Client: My target is a periplasmic divalent cation tolerance protein from Burkholderiales: MLRDDDVVLVISNAPDMLLAKRMAHVLVEDGLAACVNLGAPVLSVYRWKGEVEGADEIPLWIKTTYARHQAVVQTLAQLHPYEVPEIIVLPVIGGIASYLDWVREQSSGVDSQ

The starting design is a 92-residue minibinder: DKSKKIVVDVFYARKFKAGKYFYKFVLFLEYGGRWYPLVAKAKSKKELSEEEILEIAEEKAKELVKDVIGKDAPIEVNLKEYKEKGEEVEVQ

How does it sit?

Consultant: All structures and outcomes here are computed predictions, untested by experiment. The binder lays its sheet against two target helices. Its F11, V26, F28 and P37 cover a hydrophobic patch formed by target L18, L19, V26 and L79. Salt bridges surround this patch, and a binder loop runs toward target Y46.

Client: The first candidate has F11->Y, K15->R and V26->L. Originally, these touch target L18 and L19, E83, and L79, respectively. My colleague expects poorer binding than the start. Is that the prediction?

Consultant: Yes. R15 keeps the salt bridge and L26 adds target P81, but Y11 loses target L19. Its hydroxyl may suit that greasy surface poorly. The start remains the current lead.

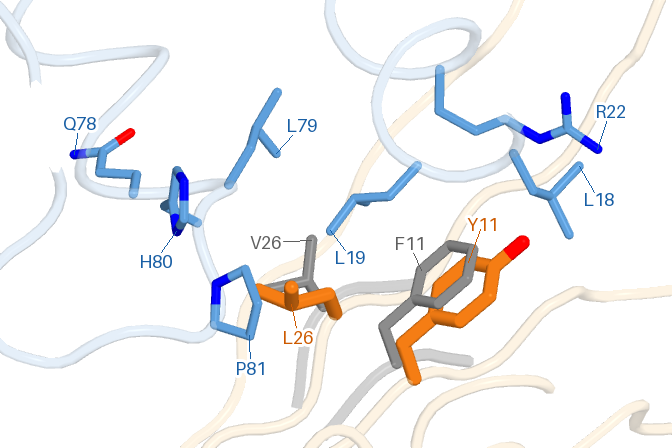
V26->L and F11->Y near target L18, L19, L79 and P81, with old side chains gray, new ones orange and the target blue. In every panel, a dashed line is a polar contact in that particular model; some don't hold up in repeat predictions, and the text doesn't count them.

Client: Next come K80->R, K85->E and E87->V. The lysines pair with target D16 and E57, while E87 grazes target W48. Which is predicted to bind more tightly, candidate or lead?

Consultant: Neither, so the lead stays. R80 keeps its salt bridge, while E85 and V87 make no lasting contact. The bridge to target E57 seems dispensable here.

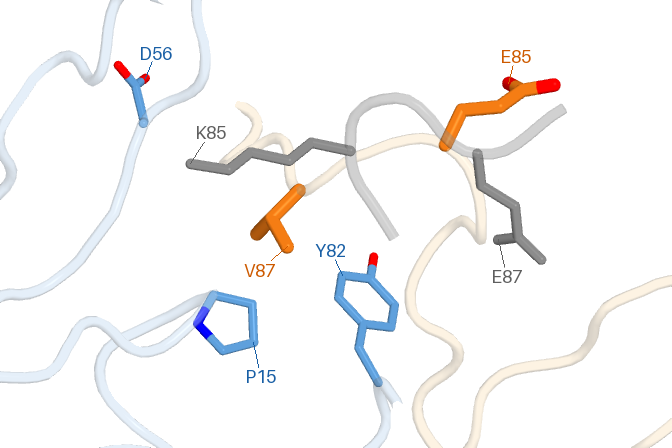
K85->E and E87->V near target P15, D56 and Y82, with the old binder overlaid on the new pose.

Client: Are V26->I and E84->A a predicted downgrade? V26 touches target L79, and E84 hydrogen-bonds to the target backbone beside E83.

Consultant: No, an upgrade, and both carry forward. I26 reaches target P81 as well as L79, and A84 only brushes target Y82. Fuller packing or relief from the repulsion between two glutamates could explain it.

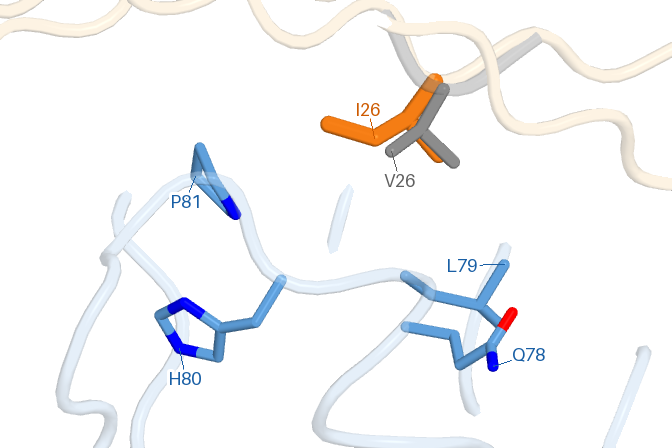
V26->I beside target L79 and P81.

Client: Now L54->R, A84->Q, E87->G and V91->N. A84 skims target Y82, E87 skims target E53, and the others make no lasting contact. Is my colleague right to expect weaker binding?

Consultant: No, predicted binding is stronger, and this becomes the current lead. Only Q84 engages, lying against target Y82 and hydrogen-bonding to the backbone of target P81 and E83. Its uncharged amide plausibly helps, though four mutations arrive together.

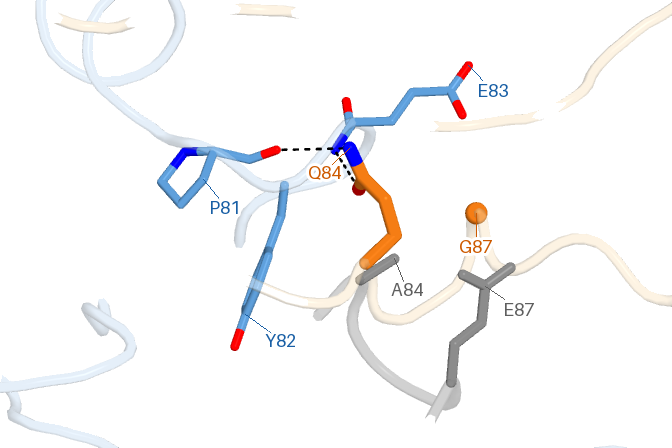
A84->Q and E87->G near target P81, Y82 and E83.

Client: Compare F11->Y, K15->N and F28->P with the lead. F11 covers target L18 and L19, K15 pairs with target E83, and F28 contacts target L19, R22, V26 and L79.

Consultant: The lead is favored by far, and the candidate has no reliable predicted placement. Proline removes a central ring and probably disrupts the strand.

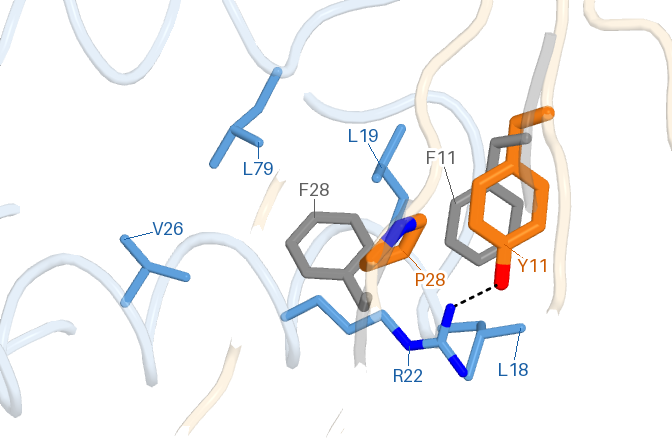
F28->P and F11->Y near target L18, L19, V26 and L79.

Client: Should I count I26->V with I75->V as a downgrade? I26 touches target L79 and P81, while I75 makes no lasting target contact.

Consultant: Yes, a predicted downgrade. Valine loses target P81, suggesting that isoleucine's extra carbon matters, although the other mutation could contribute.

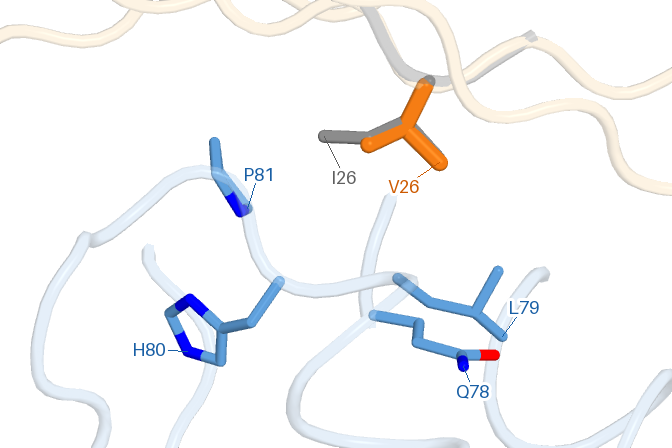
I26->V beside target L79 and P81.

Client: Take K24->Q, F28->Y and E90->R. K24 hydrogen-bonds to the backbone of target A77, Q78 and H80, F28 fills the patch, and E90 is unengaged. Does my colleague's forecast of poorer binding hold?

Consultant: Yes, it is predicted to be far poorer, with no dependable docking arrangement. Glutamine lacks the charge that suits carbonyls at a helix end, and tyrosine may bury a hydroxyl.

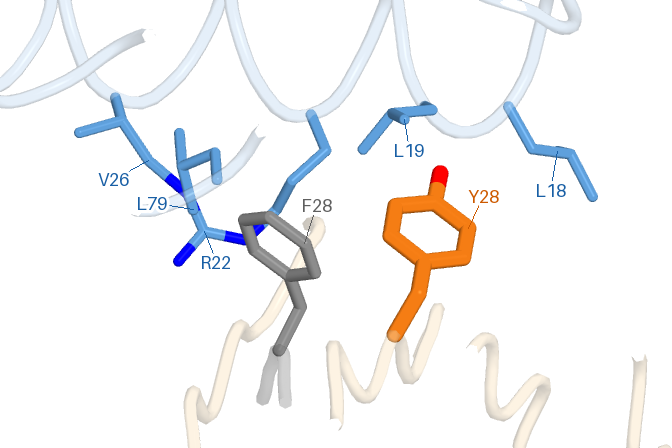
F28->Y near target L19, R22, V26 and L79.

Client: What about Y36->H, Y82->V and K83->P? Y36 is unengaged, K83 grazes target Y82, and binder Y82 touches target P15, D16, L19 and P81, hydrogen-bonding to D16. Which design binds more tightly?

Consultant: The candidate is predicted to, and becomes the current lead. H36 stays unengaged, V82 keeps target D16 and P81, P83 meets target P15, and K80 settles against target D16. Proline may steady the loop while valine makes room.

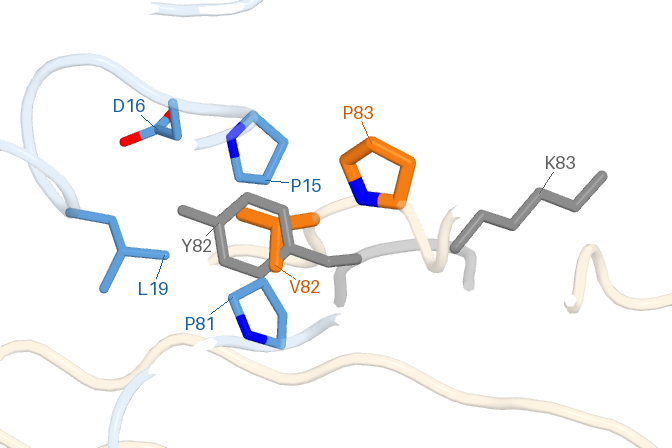
Y82->V and K83->P near target P15, D16 and P81.

Client: Are F11->L, R34->Q and W35->E a step down? F11 covers target L18 and L19, and R34 binds target E29 and D30. W35 rests on target R22 and H25, with a backbone hydrogen bond to E29.

Consultant: Yes, a large predicted drop. E35 gains a salt bridge to target R22, but Q34 loses the one to D30, and L11 leaves target L18. The new charge pair apparently cannot offset losing two rings and an arginine.

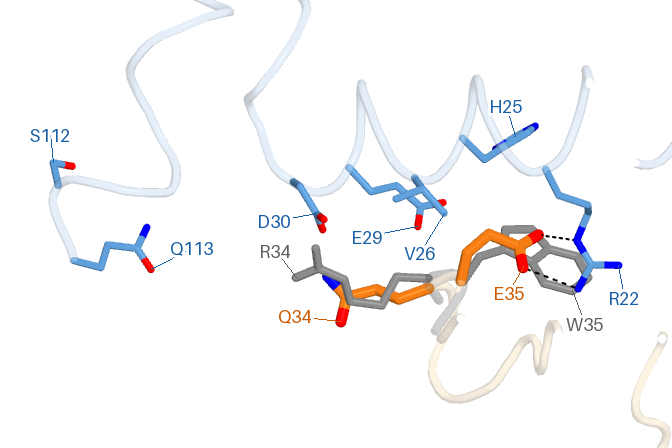
W35->E and R34->Q near target R22, H25, E29 and D30.

Client: My colleague expects weaker binding from F11->H, F28->M, K85->T and E90->D. Both phenylalanines cover the patch, K85 touches target Y46, Y82 and E57, and E90 is unengaged. Do you agree?

Consultant: Yes, predicted binding is much weaker, and the placement is uncertain. Polar histidine and flexible methionine probably cover the patch less well.

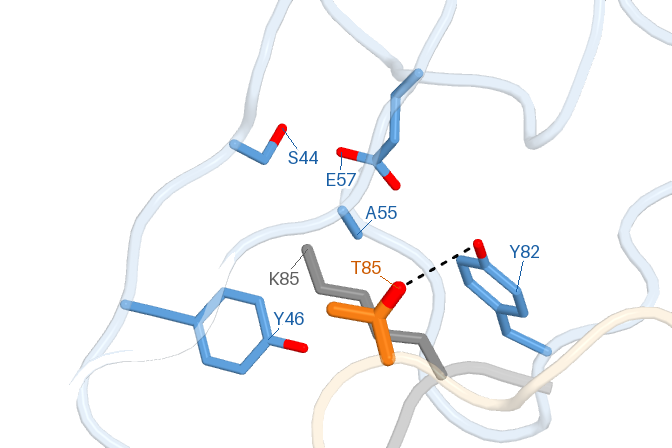
K85->T near target Y46, E57 and Y82.

Client: Compare W35->D, Q84->Y and G87->M with the lead. W35 lies on target R22 and H25, Q84 bonds to the target backbone, and G87 brushes target W48.

Consultant: The prediction favors the lead. Y84 and M87 find contacts at target E83 and V84, respectively. D35 pairs with target R22, but loses H25 and puts a negative charge beside E29, which may outweigh those gains.

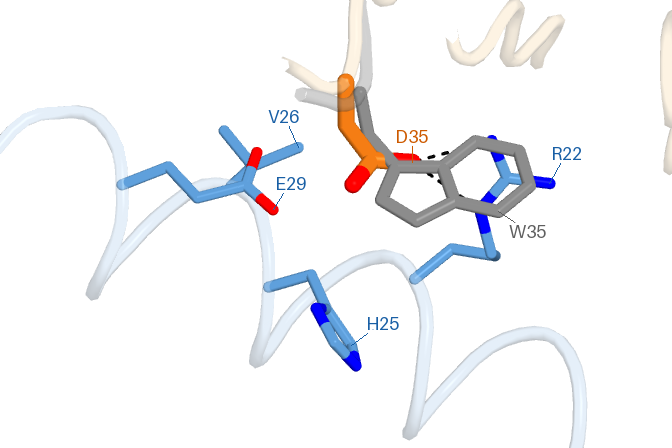
W35->D near target R22, H25 and E29.

Client: Would V82->T and G86->A be a downgrade? V82 touches target D16 and P81, and G86 skims target W48.

Consultant: No, a predicted lateral move, and the lead stays. T82 trades target D16 for P15. A86 gains a backbone hydrogen bond to target Y46, while Q84 loses its own bonds, so the changes may cancel.

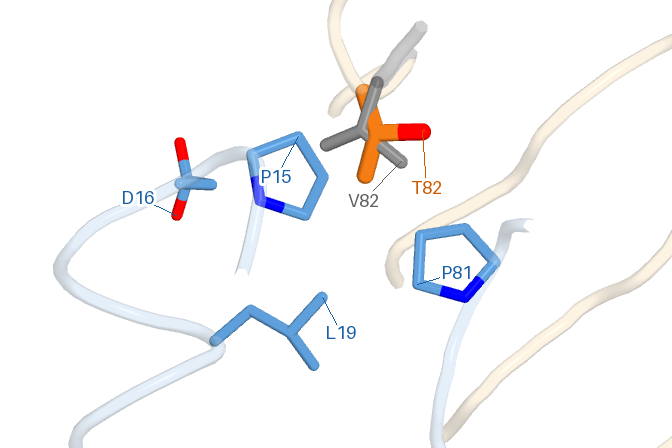
V82->T near target P15, D16 and P81.

Client: At those same positions, with the same starting contacts, my colleague thinks V82->Y and G86->E weaken binding. Do they?

Consultant: Yes, as modelled. Tyrosine regains its original contacts, but P83 leaves target P15 and K80 sits less closely against target D16. E86 also approaches target E53, so either crowding or repulsion could be responsible.

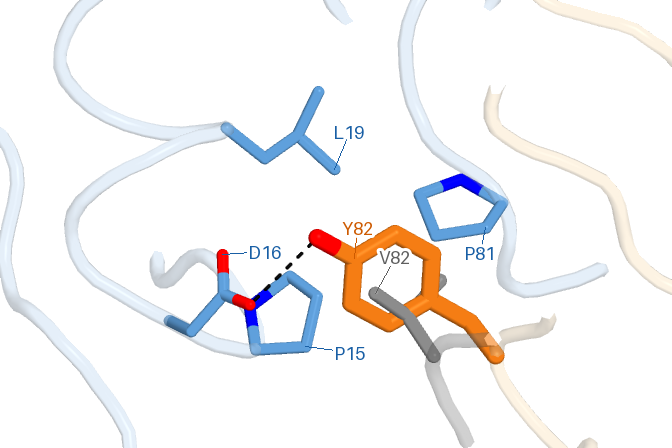
V82->Y near target P15, D16, L19 and P81.

Client: With K24->R and P83->M, which design is predicted to bind more tightly? K24 caps the helix ending near target Q78, and P83 touches target P15.

Consultant: The lead. R24 keeps all the backbone hydrogen bonds, whereas M83 only grazes target P15 and Y82. Losing proline's fit and rigidity is a plausible cause.

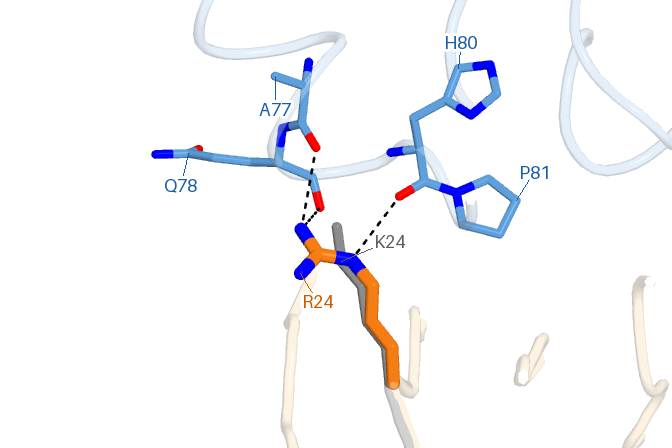
K24->R beside target A77, Q78 and H80.

Client: Are A13->V, V39->A and V82->L a downgrade? A13 brushes target P81, V39 brushes target Q78 and L79, and V82 touches target D16 and P81.

Consultant: No, predicted binding is comparable, so the lead stays. V13 meets target P81 more fully, A39 remains marginal, and L82 keeps valine's partners. These edges seem to tolerate modest size changes.

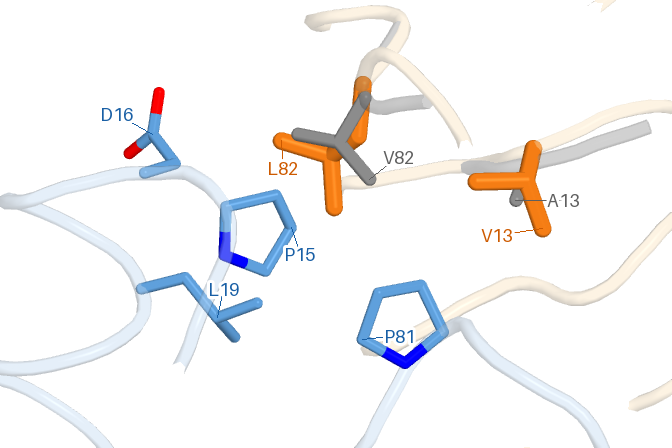
V82->L and A13->V near target D16 and P81.

Client: Is my colleague right to expect poorer binding from F28->Q, V39->H and K85->R? F28 fills the patch, V39 skims target Q78 and L79, and K85 bridges to target E57.

Consultant: Yes, far poorer in the prediction. R85 preserves lysine's contacts and H39 meets target Q78, but Q28 keeps only target R22. Abandoning the hydrophobic patch is the likeliest cost.

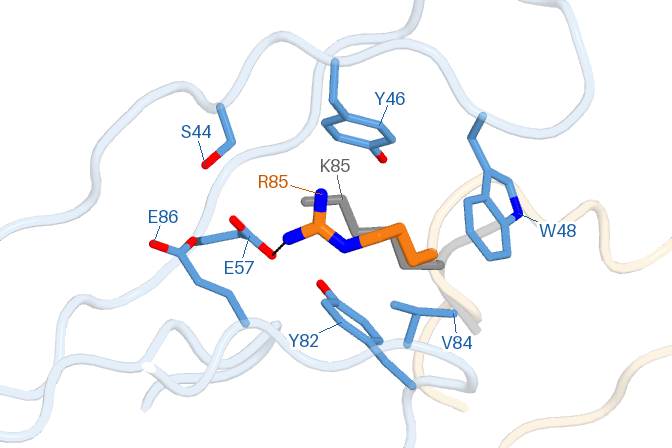
K85->R near target Y46, E57 and Y82.

Client: How do K24->L and F28->A compare with the lead? They replace the helix cap and the central ring.

Consultant: The lead is predicted to bind far more tightly. Leucine's side chain cannot hydrogen-bond to the target backbone, and alanine loses target L19, V26 and L79. Both losses probably hurt.

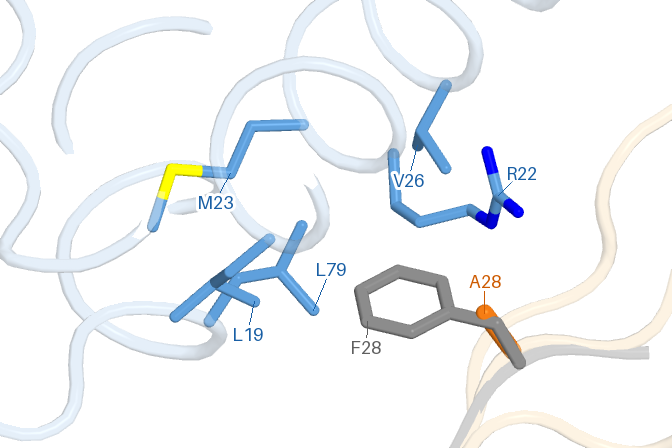
F28->A near target L19, R22, V26 and L79.

Client: Are I26->F, R34->Q, W35->R and K85->V a downgrade? I26 touches target L79 and P81, R34 pairs with target D30, W35 covers target R22 and H25, and K85 pairs with target E57.

Consultant: Yes, a large predicted one. Both salt bridges go, and R35 pairs with target E29 but brings a positive charge beside R22. F26 adds target H80 while K24 loses its hydrogen bonds, suggesting that the ring crowds out the cap.

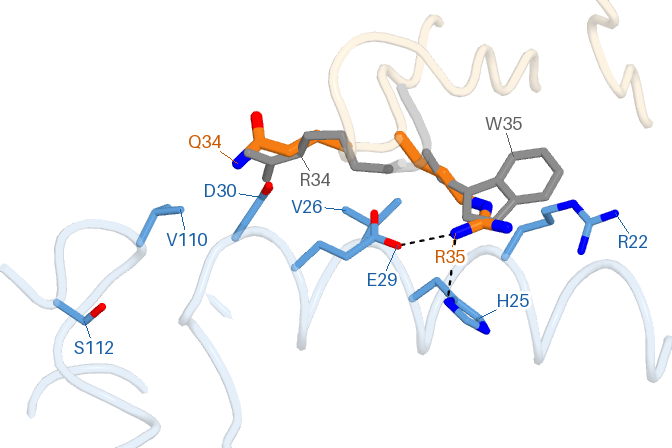
W35->R and R34->Q near target R22, H25, E29 and D30.

Client: My colleague expects weaker binding from I26->V, P83->K and G87->E. I26 touches target L79 and P81, P83 touches target P15, and G87 grazes target W48. Is that so?

Consultant: Yes, it is predicted to be weaker. V26 again loses target P81, and E87 adds little. K83 bonds to the backbone of target Y82, but Q84's hydrogen bonds disappear, perhaps because the loop shifts.

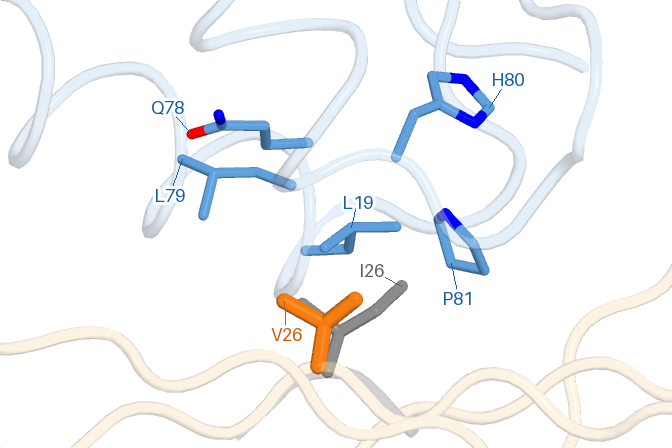
I26->V beside target L79 and P81.

Client: Which design is best overall, and what does this target want?

Consultant: The eighth candidate, with a confidently modelled interface and far better predicted binding than the start: DKSKKIVVDVFYARKFKAGKYFYKFILFLEYGGRWHPLVAKAKSKKELSEEEIREIAEEKAKELVKDVIGKDAPIEVNLKEVPQKGGEVENQ

It carries V26->I, Y36->H, L54->R, Y82->V, K83->P, E84->Q, E87->G and V91->N.

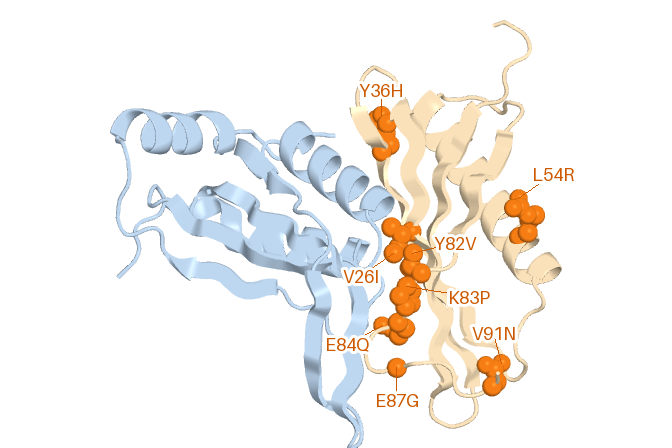
The final complex, with the target pale blue, the binder pale orange and side chains that differ from the start as orange spheres.

Consultant: The predictions favor binder F11 and F28 over the hydrophobic patch, with I26 reaching target L79 and P81. Around these, they favor K24 capping the target helix, R34 pairing with target D30, and W35 covering target R22 and H25. In the loop, they favor a modest-sized residue at 82, proline at 83 and glutamine at 84.

They disfavor polar or smaller replacements for the phenylalanines, valine or a bulky ring at 26, charges at 35, and acids beside target acids. Since the mutations come in groups, each single-position preference remains an inference.